Designing a minibinder for Coenzyme Q-binding protein COQ10 START domain-containing protein

Target sequence: MAITVSIELNRELEIPGGYDEVFDLLADVPRSASHFPKVHKLTDLGENAYRWEMEKVGVDKHAIQSVYACKYHSDKDAGRITWEPVKGEGNGVVSGSWTIKSRGDNATAVKFQTSAELTVPLPSLLKLAISPVIKHEFNSLVDTYMNNLKKAF

Starting binder sequence: DEEEELKKKKEELLELLETVKKALKKALREFADKNGDENVDEYLKMLDEMFEKFKDKIRESDDDKEDLSDLFFVPILAMLSKFLDLIEEIDDDQ

In silico complex, binder last:
Amino acid sequence: MAITVSIELNRELEIPGGYDEVFDLLADVPRSASHFPKVHKLTDLGENAYRWEMEKVGVDKHAIQSVYACKYHSDKDAGRITWEPVKGEGNGVVSGSWTIKSRGDNATAVKFQTSAELTVPLPSLLKLAISPVIKHEFNSLVDTYMNNLKKAF
Amino acid sequence: DEEEELKKKKEELLELLETVKKALKKALREFADKNGDENVDEYLKMLDEMFEKFKDKIRESDDDKEDLSDLFFVPILAMLSKFLDLIEEIDDDQ
């Protein structure tokens, strides 16, 4: 009695900040996460792994909450940050990357890529109704995240 | 400019609401047929009316874009919760 929703998205943007400042913000997971909307709790698991607990949405016994953990790897010389799932840390499996390139003293190009699978405790007959809602919400959260990152510089 | 972006977001949400409504009505028809429930037409009419009320709220909003998401996501989950309660009642009668 569960629905799995798969989401893949990509975003490209130019941040009005220098390469070092942008990279350091994105590589600092708690600092980067402070720009992501609707994060209820971020837990440091050690070894640069973090569990994300998003705000619960819904009513009564049918509330939905996204919970997932990722281990992060940074390579500043390559301009790359990646994350891979940590097992057993919730109902989500999330991976992705930042690709970060300088565009001058006060401009940095970034590419955001993420893949996510979220399993929610709803019967399969609701898959066609809930999947587009979850996908829309995730895209909206990421759009806000991108806007907040731009505003931070 | 902001007026045009708001109009575009409203259109996107109205289309998404229609998609959700159609999916729920299809699920309800299939479930009711499987269980021989004769009240399905009443439930379908209730869904139509509820979704029209949500669409009207989206159309009438002149607030910023963040309020539109709250007008959409939370009520949809509430309707899904009520739909599941209904399904549970029908299943229990068997």

All structures and binding effects here are model predictions, so experiments might show something different.

1. Is the binder substitution I76S predicted to be beneficial, detrimental or neutral? Beneficial. On helix 3, serine touches target V133 just as isoleucine does. Elsewhere, binder L13 and F72 reach target H136 and binder V20 meets target V133, although binder L16 leaves target P132 and binder S81 loses its hydrogen bond to target H62. The smaller side chain may let its neighbors settle closer. This variant becomes the baseline, the design on which further substitutions are made and judged.

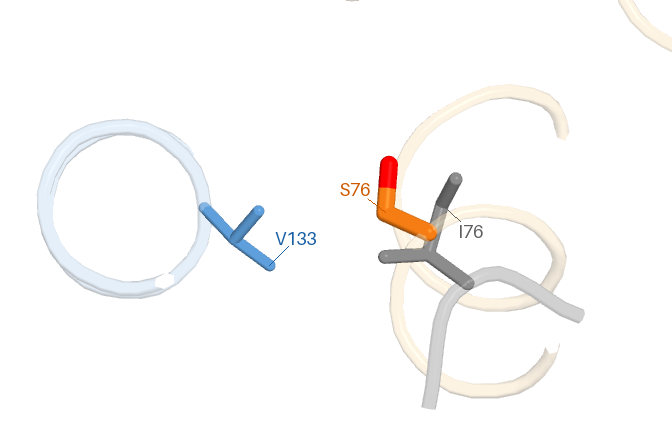
I76S beside target V133, with the old side chain in gray, the new one in orange and the target in blue. In every panel, a dashed line is a polar contact in that particular model; the text follows the consensus of the predictions, so the two can differ.

2. What would you expect from T19V+L84Y? Expect roughly unchanged binding. On helix 1, valine firms up a marginal contact with target P132. On helix 3, tyrosine keeps target H62 and P123 but trades L126 for L122. Contacts shift without a clear net gain, and the baseline stays.

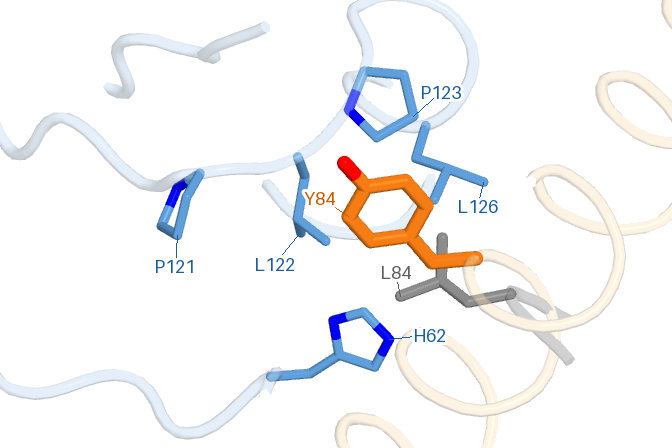
L84Y with target H62, P121, L122, P123 and L126.

3. Is predicted binding lost with E66P? Yes, it declines sharply. Binder E66 sits in a loop and has no stable contact with the target, yet the variant cannot be placed reliably. Proline restricts the backbone and may distort the loop that positions helix 3. The substitution is dropped.

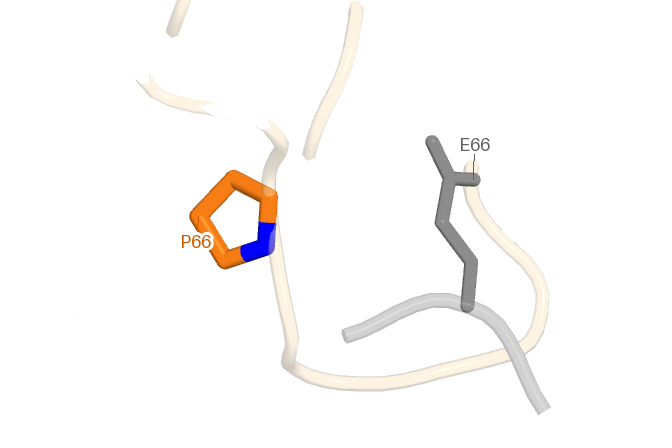
E66P overlaid on the baseline pose, with no target residue near enough to draw.

4. Should you expect E12K to boost binding? No, expect essentially no change. Neither side chain engages the target consistently from this helix 1 position, which probably explains why reversing the charge matters little. The baseline keeps E12.

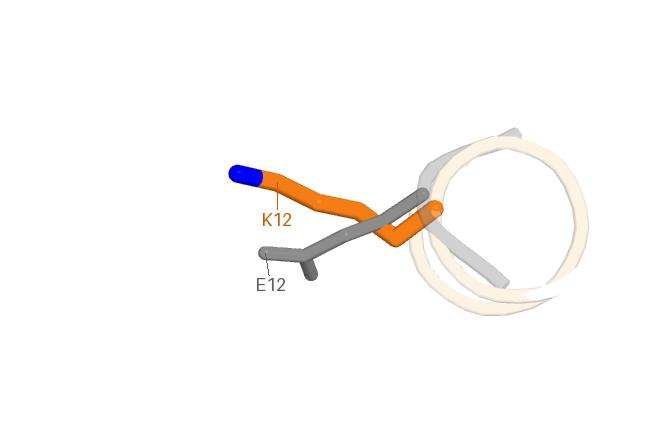
E12K, with no target residue near enough to draw.

5. Which label fits the predicted effect of L13V+L16I+L80F: beneficial, detrimental or neutral? Beneficial. On helix 3, binder L80 rests against target L126 and I130, and phenylalanine extends that reach to A129 and V133. On helix 1, I16 adds target P132 while keeping H136, and V13 draws back from target H136. Fuller coverage of the hydrophobic target helix is a plausible cause, though no substitution is isolated. All three enter the baseline.

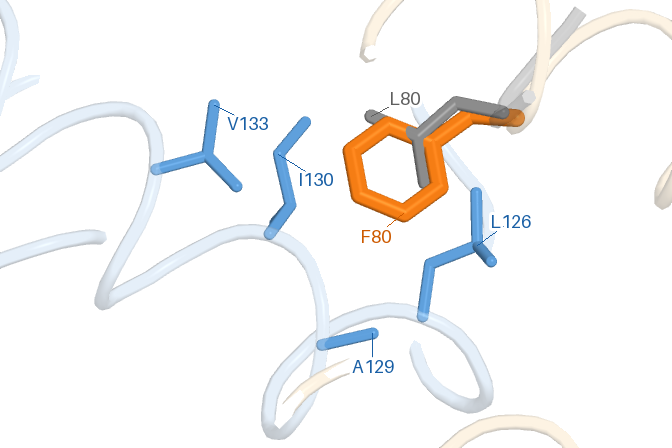
L80F with target L126, A129, I130 and V133.

6. What would you expect if A27S+A78R were applied? Expect about the same binding. On helix 1, serine replaces a nonpolar contact with target L125 by a hydrogen bond to its backbone. On helix 3, arginine leans on target V59, which alanine only grazes. These gains may be offset as binder L77 and S81 lose packing against target G58 and H62, respectively. Neither substitution is kept.

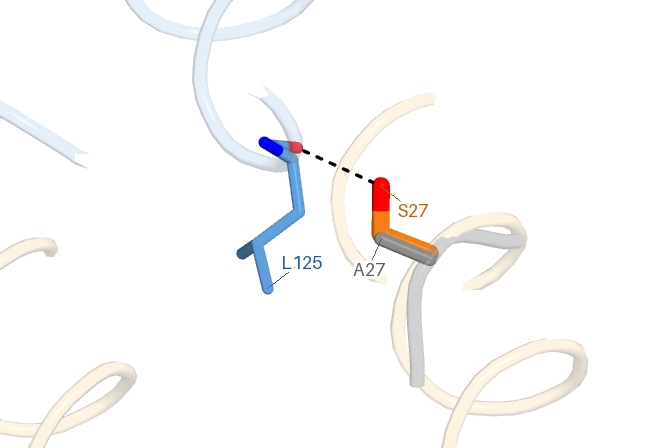
A27S beside target L125.

7. Does predicted binding fall with F72V+F80W+E88T? Yes, steeply. All three lie on helix 3. Valine keeps target V133 but loses H136, and threonine gives up the salt bridge to target K61. Tryptophan reaches further, to target I64 and L122, but a wider footprint need not mean a better fit. The blame cannot be assigned to any one substitution, and the baseline stands.

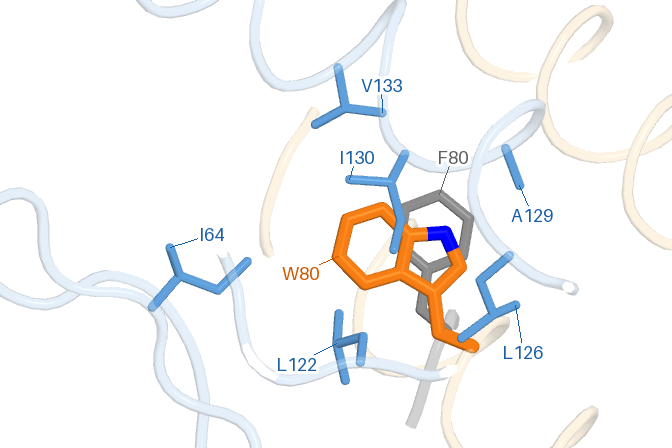
F80W with target I64, L122, L126, A129, I130 and V133.

8. Is L84I likely to boost binding? No, little change is predicted. Leucine and isoleucine are similarly sized and hydrophobic, and both meet target H62, P123 and L126 from helix 3. The baseline retains L84.

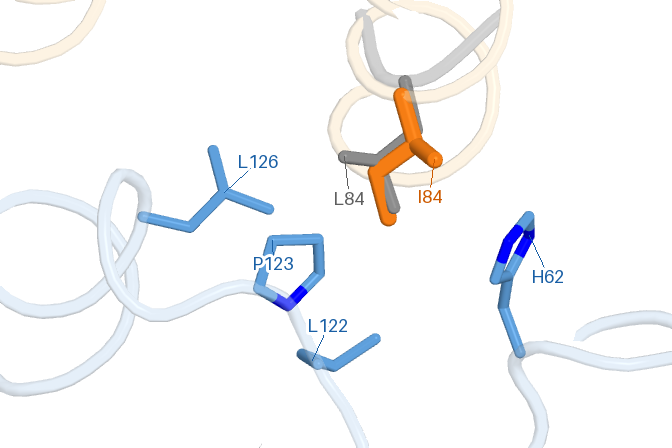
L84I with target H62, L122, P123 and L126.

9. Would you call D70S+V74R beneficial, detrimental or neutral? Beneficial, by prediction. On helix 3, position 70 has no lasting target contact before or after, while position 74 goes from brushing target V57 to brushing E55. Further along, binder S81 swaps its hydrogen bond to target H62 for one to the backbone of target D60. Binder L84 also meets target D60, and binder L77 moves from target G58 and I64 to V59. Both substitutions make the binder less negative, which may suit the acidic target E55 and D60. The pair joins the baseline.

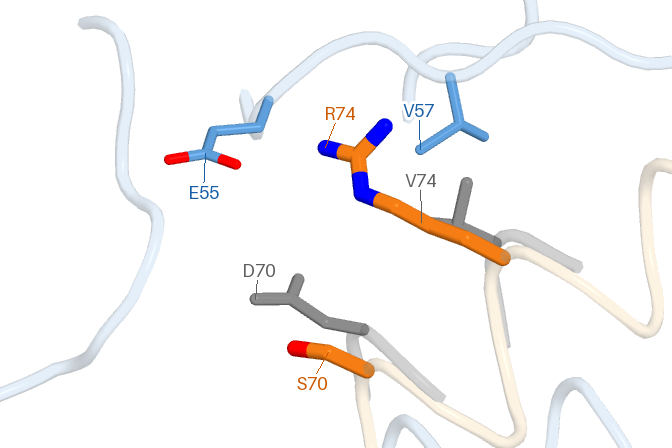
D70S+V74R with target E55 and V57.

10. What should happen with E12K+F31Q? Expect weaker binding. On helix 1, binder E12 now lies against target H136, as does its lysine replacement, while glutamine gains only a faint touch on target L125. Binder S81 and L84 lose target D60, and binder L77 loses target V59, which may explain the decline. E12K is neutral in variant 4, but its surroundings differ there, so F31Q cannot take sole blame. Both are dropped.

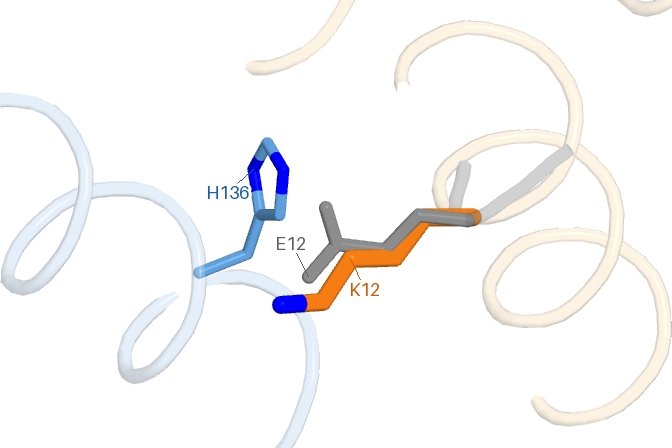
E12K beside target H136.

11. Is modelled binding lost with E12K+F31Q+D91K? Yes, it declines. Binder K12 only skims target H136, and neither position 31 nor position 91, on helix 3, holds a target contact before or after. The contacts with target V59 and D60 disappear again. Extra positive charge does not seem to help indiscriminately, and the baseline is unchanged.

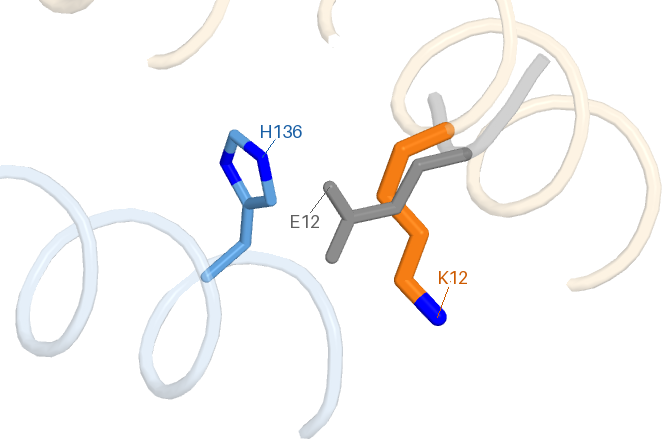
E12K with target H136.

12. Should you expect a boost from L24F? No, expect a large decline in binding. Binder L24, on helix 1, sits against target A129, and with phenylalanine no dependable bound arrangement emerges. The ring may be too bulky for this close approach, so leucine stays.

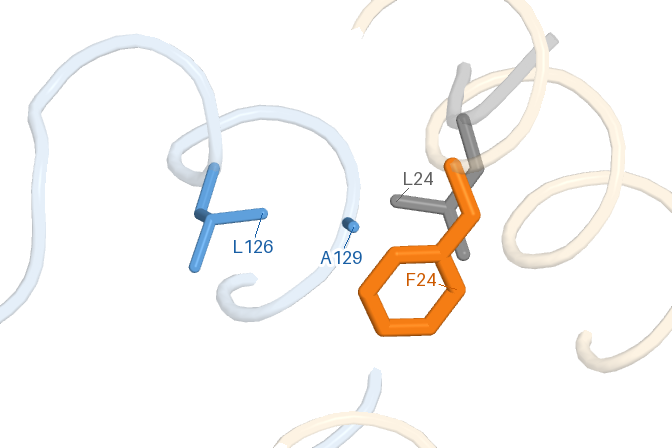
L24F with target L126 and A129.

13. Is the prediction for E30I+L77F+L84I beneficial, detrimental or neutral? Detrimental. Position 30, on helix 1, stays out of the interface, and I84 trades target D60 for H62. On helix 3, F77 keeps target V57 but leaves V59 for I64, I130, V133 and I134. Meanwhile binder F80 loses target L126, binder F83 loses target L125, and binder S81 loses its bond to target D60. The ring may gain its contacts at its neighbors' expense. The variant is set aside.

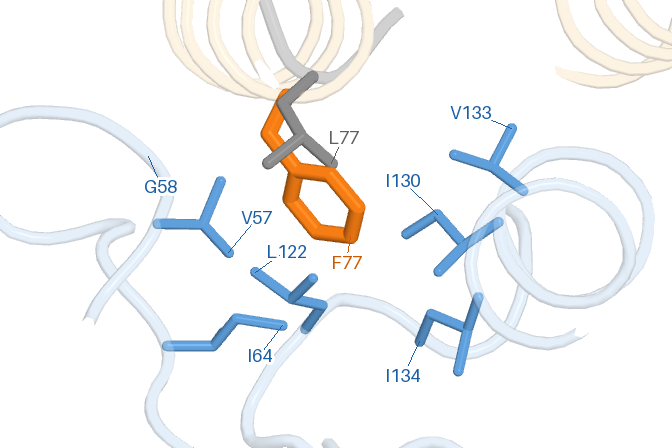
L77F among target residues including V57, I64, I130, V133 and I134.

14. What would you expect from D62E+L77F? Weaker binding is predicted. Binder position 62, in a loop, has no persistent target contact with either acid. F77 again exchanges target V59 for I64 and I134, and binder S81 and L84 lose target D60. Two declines sharing L77F cast suspicion on the ring, although it never appears alone. The baseline holds.

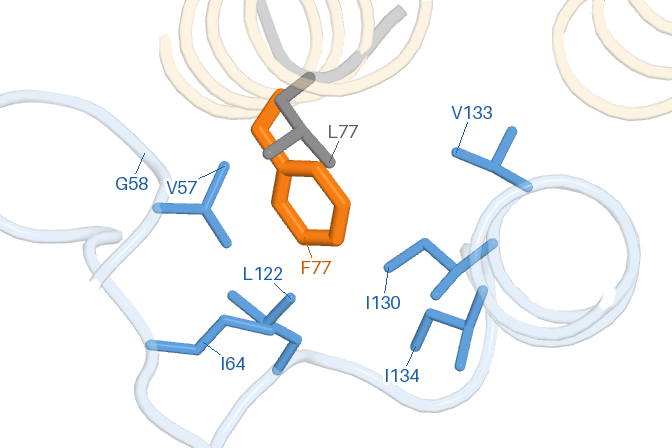
L77F with nearby target residues including V57, I64 and I134.

15. Does R74N cost predicted binding? Yes, a great deal. Binder R74 only brushes target E55, yet the asparagine variant has no trustworthy placement. The contacts do not explain so large an effect, and since earlier baselines manage with valine here, lost charge is unlikely to be the whole reason. Asparagine's low preference for helices may contribute. Arginine stays.

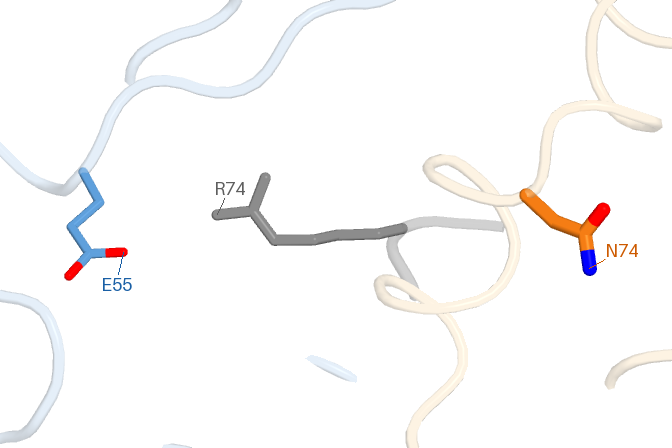
R74N overlaid on the baseline pose, beside target E55.

16. Should F31Q+F83V+L84I be expected to boost binding? No, expect a severe decline. On helix 3, binder F83 covers target L125 and L126, whereas valine scarcely reaches L126. Binder Q31 grazes target L125, I84 shifts from target D60 to H62, and binder S81 loses its bond to target D60. The missing ring at 83 is a reasonable suspect, but its effect is not isolated. None of the three is kept.

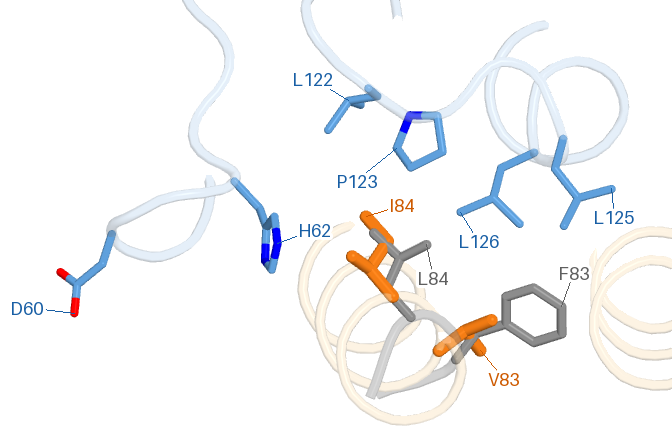
F83V+L84I with target D60, H62, L122, P123, L125 and L126.

The best design is variant 9, which carries L13V+L16I+D70S+V74R+I76S+L80F. It is predicted to bind far better than the starting binder, and its interface is modelled with confidence.

Final binder sequence: DEEEELKKKKEEVLEILETVKKALKKALREFADKNGDENVDEYLKMLDEMFEKFKDKIRESDDDKEDLSSLFFRPSLAMFSKFLDLIEEIDDDQ

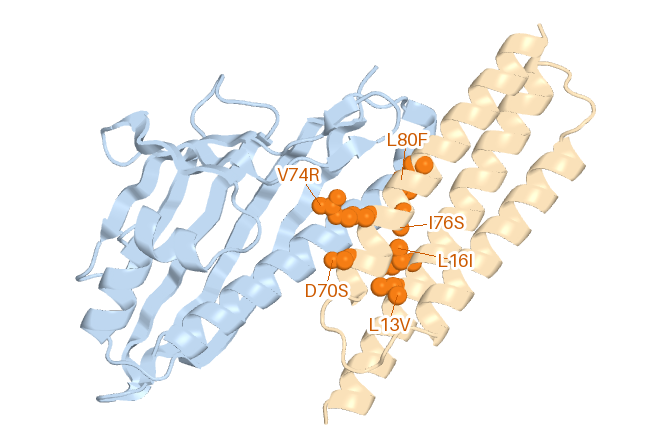
The final complex, with the target in pale blue, the binder in pale orange and the side chains that differ from the start as orange spheres.

The predictions favor a binder that covers the target's helical surface from L125 to E137 with well-sized, mostly hydrophobic side chains. On binder helix 3, that means phenylalanines at 72, 73, 80 and 83, with a small residue at 76 facing target V133. On helix 1, aliphatic side chains at 13, 16, 20, 23 and 24 line target L128, A129, P132 and H136, and binder E12 also meets target H136.

Along target E55 to D60, the predictions favor binder leucines at 77 and 84, a serine at 81 that can bond to the target backbone, and S70 paired with R74. They disfavor proline at binder position 66, phenylalanine at 24 and asparagine at 74. On the less certain evidence of combined substitutions, they also discourage L77F, F31Q, and shrinking the rings at 72 or 83 to valine.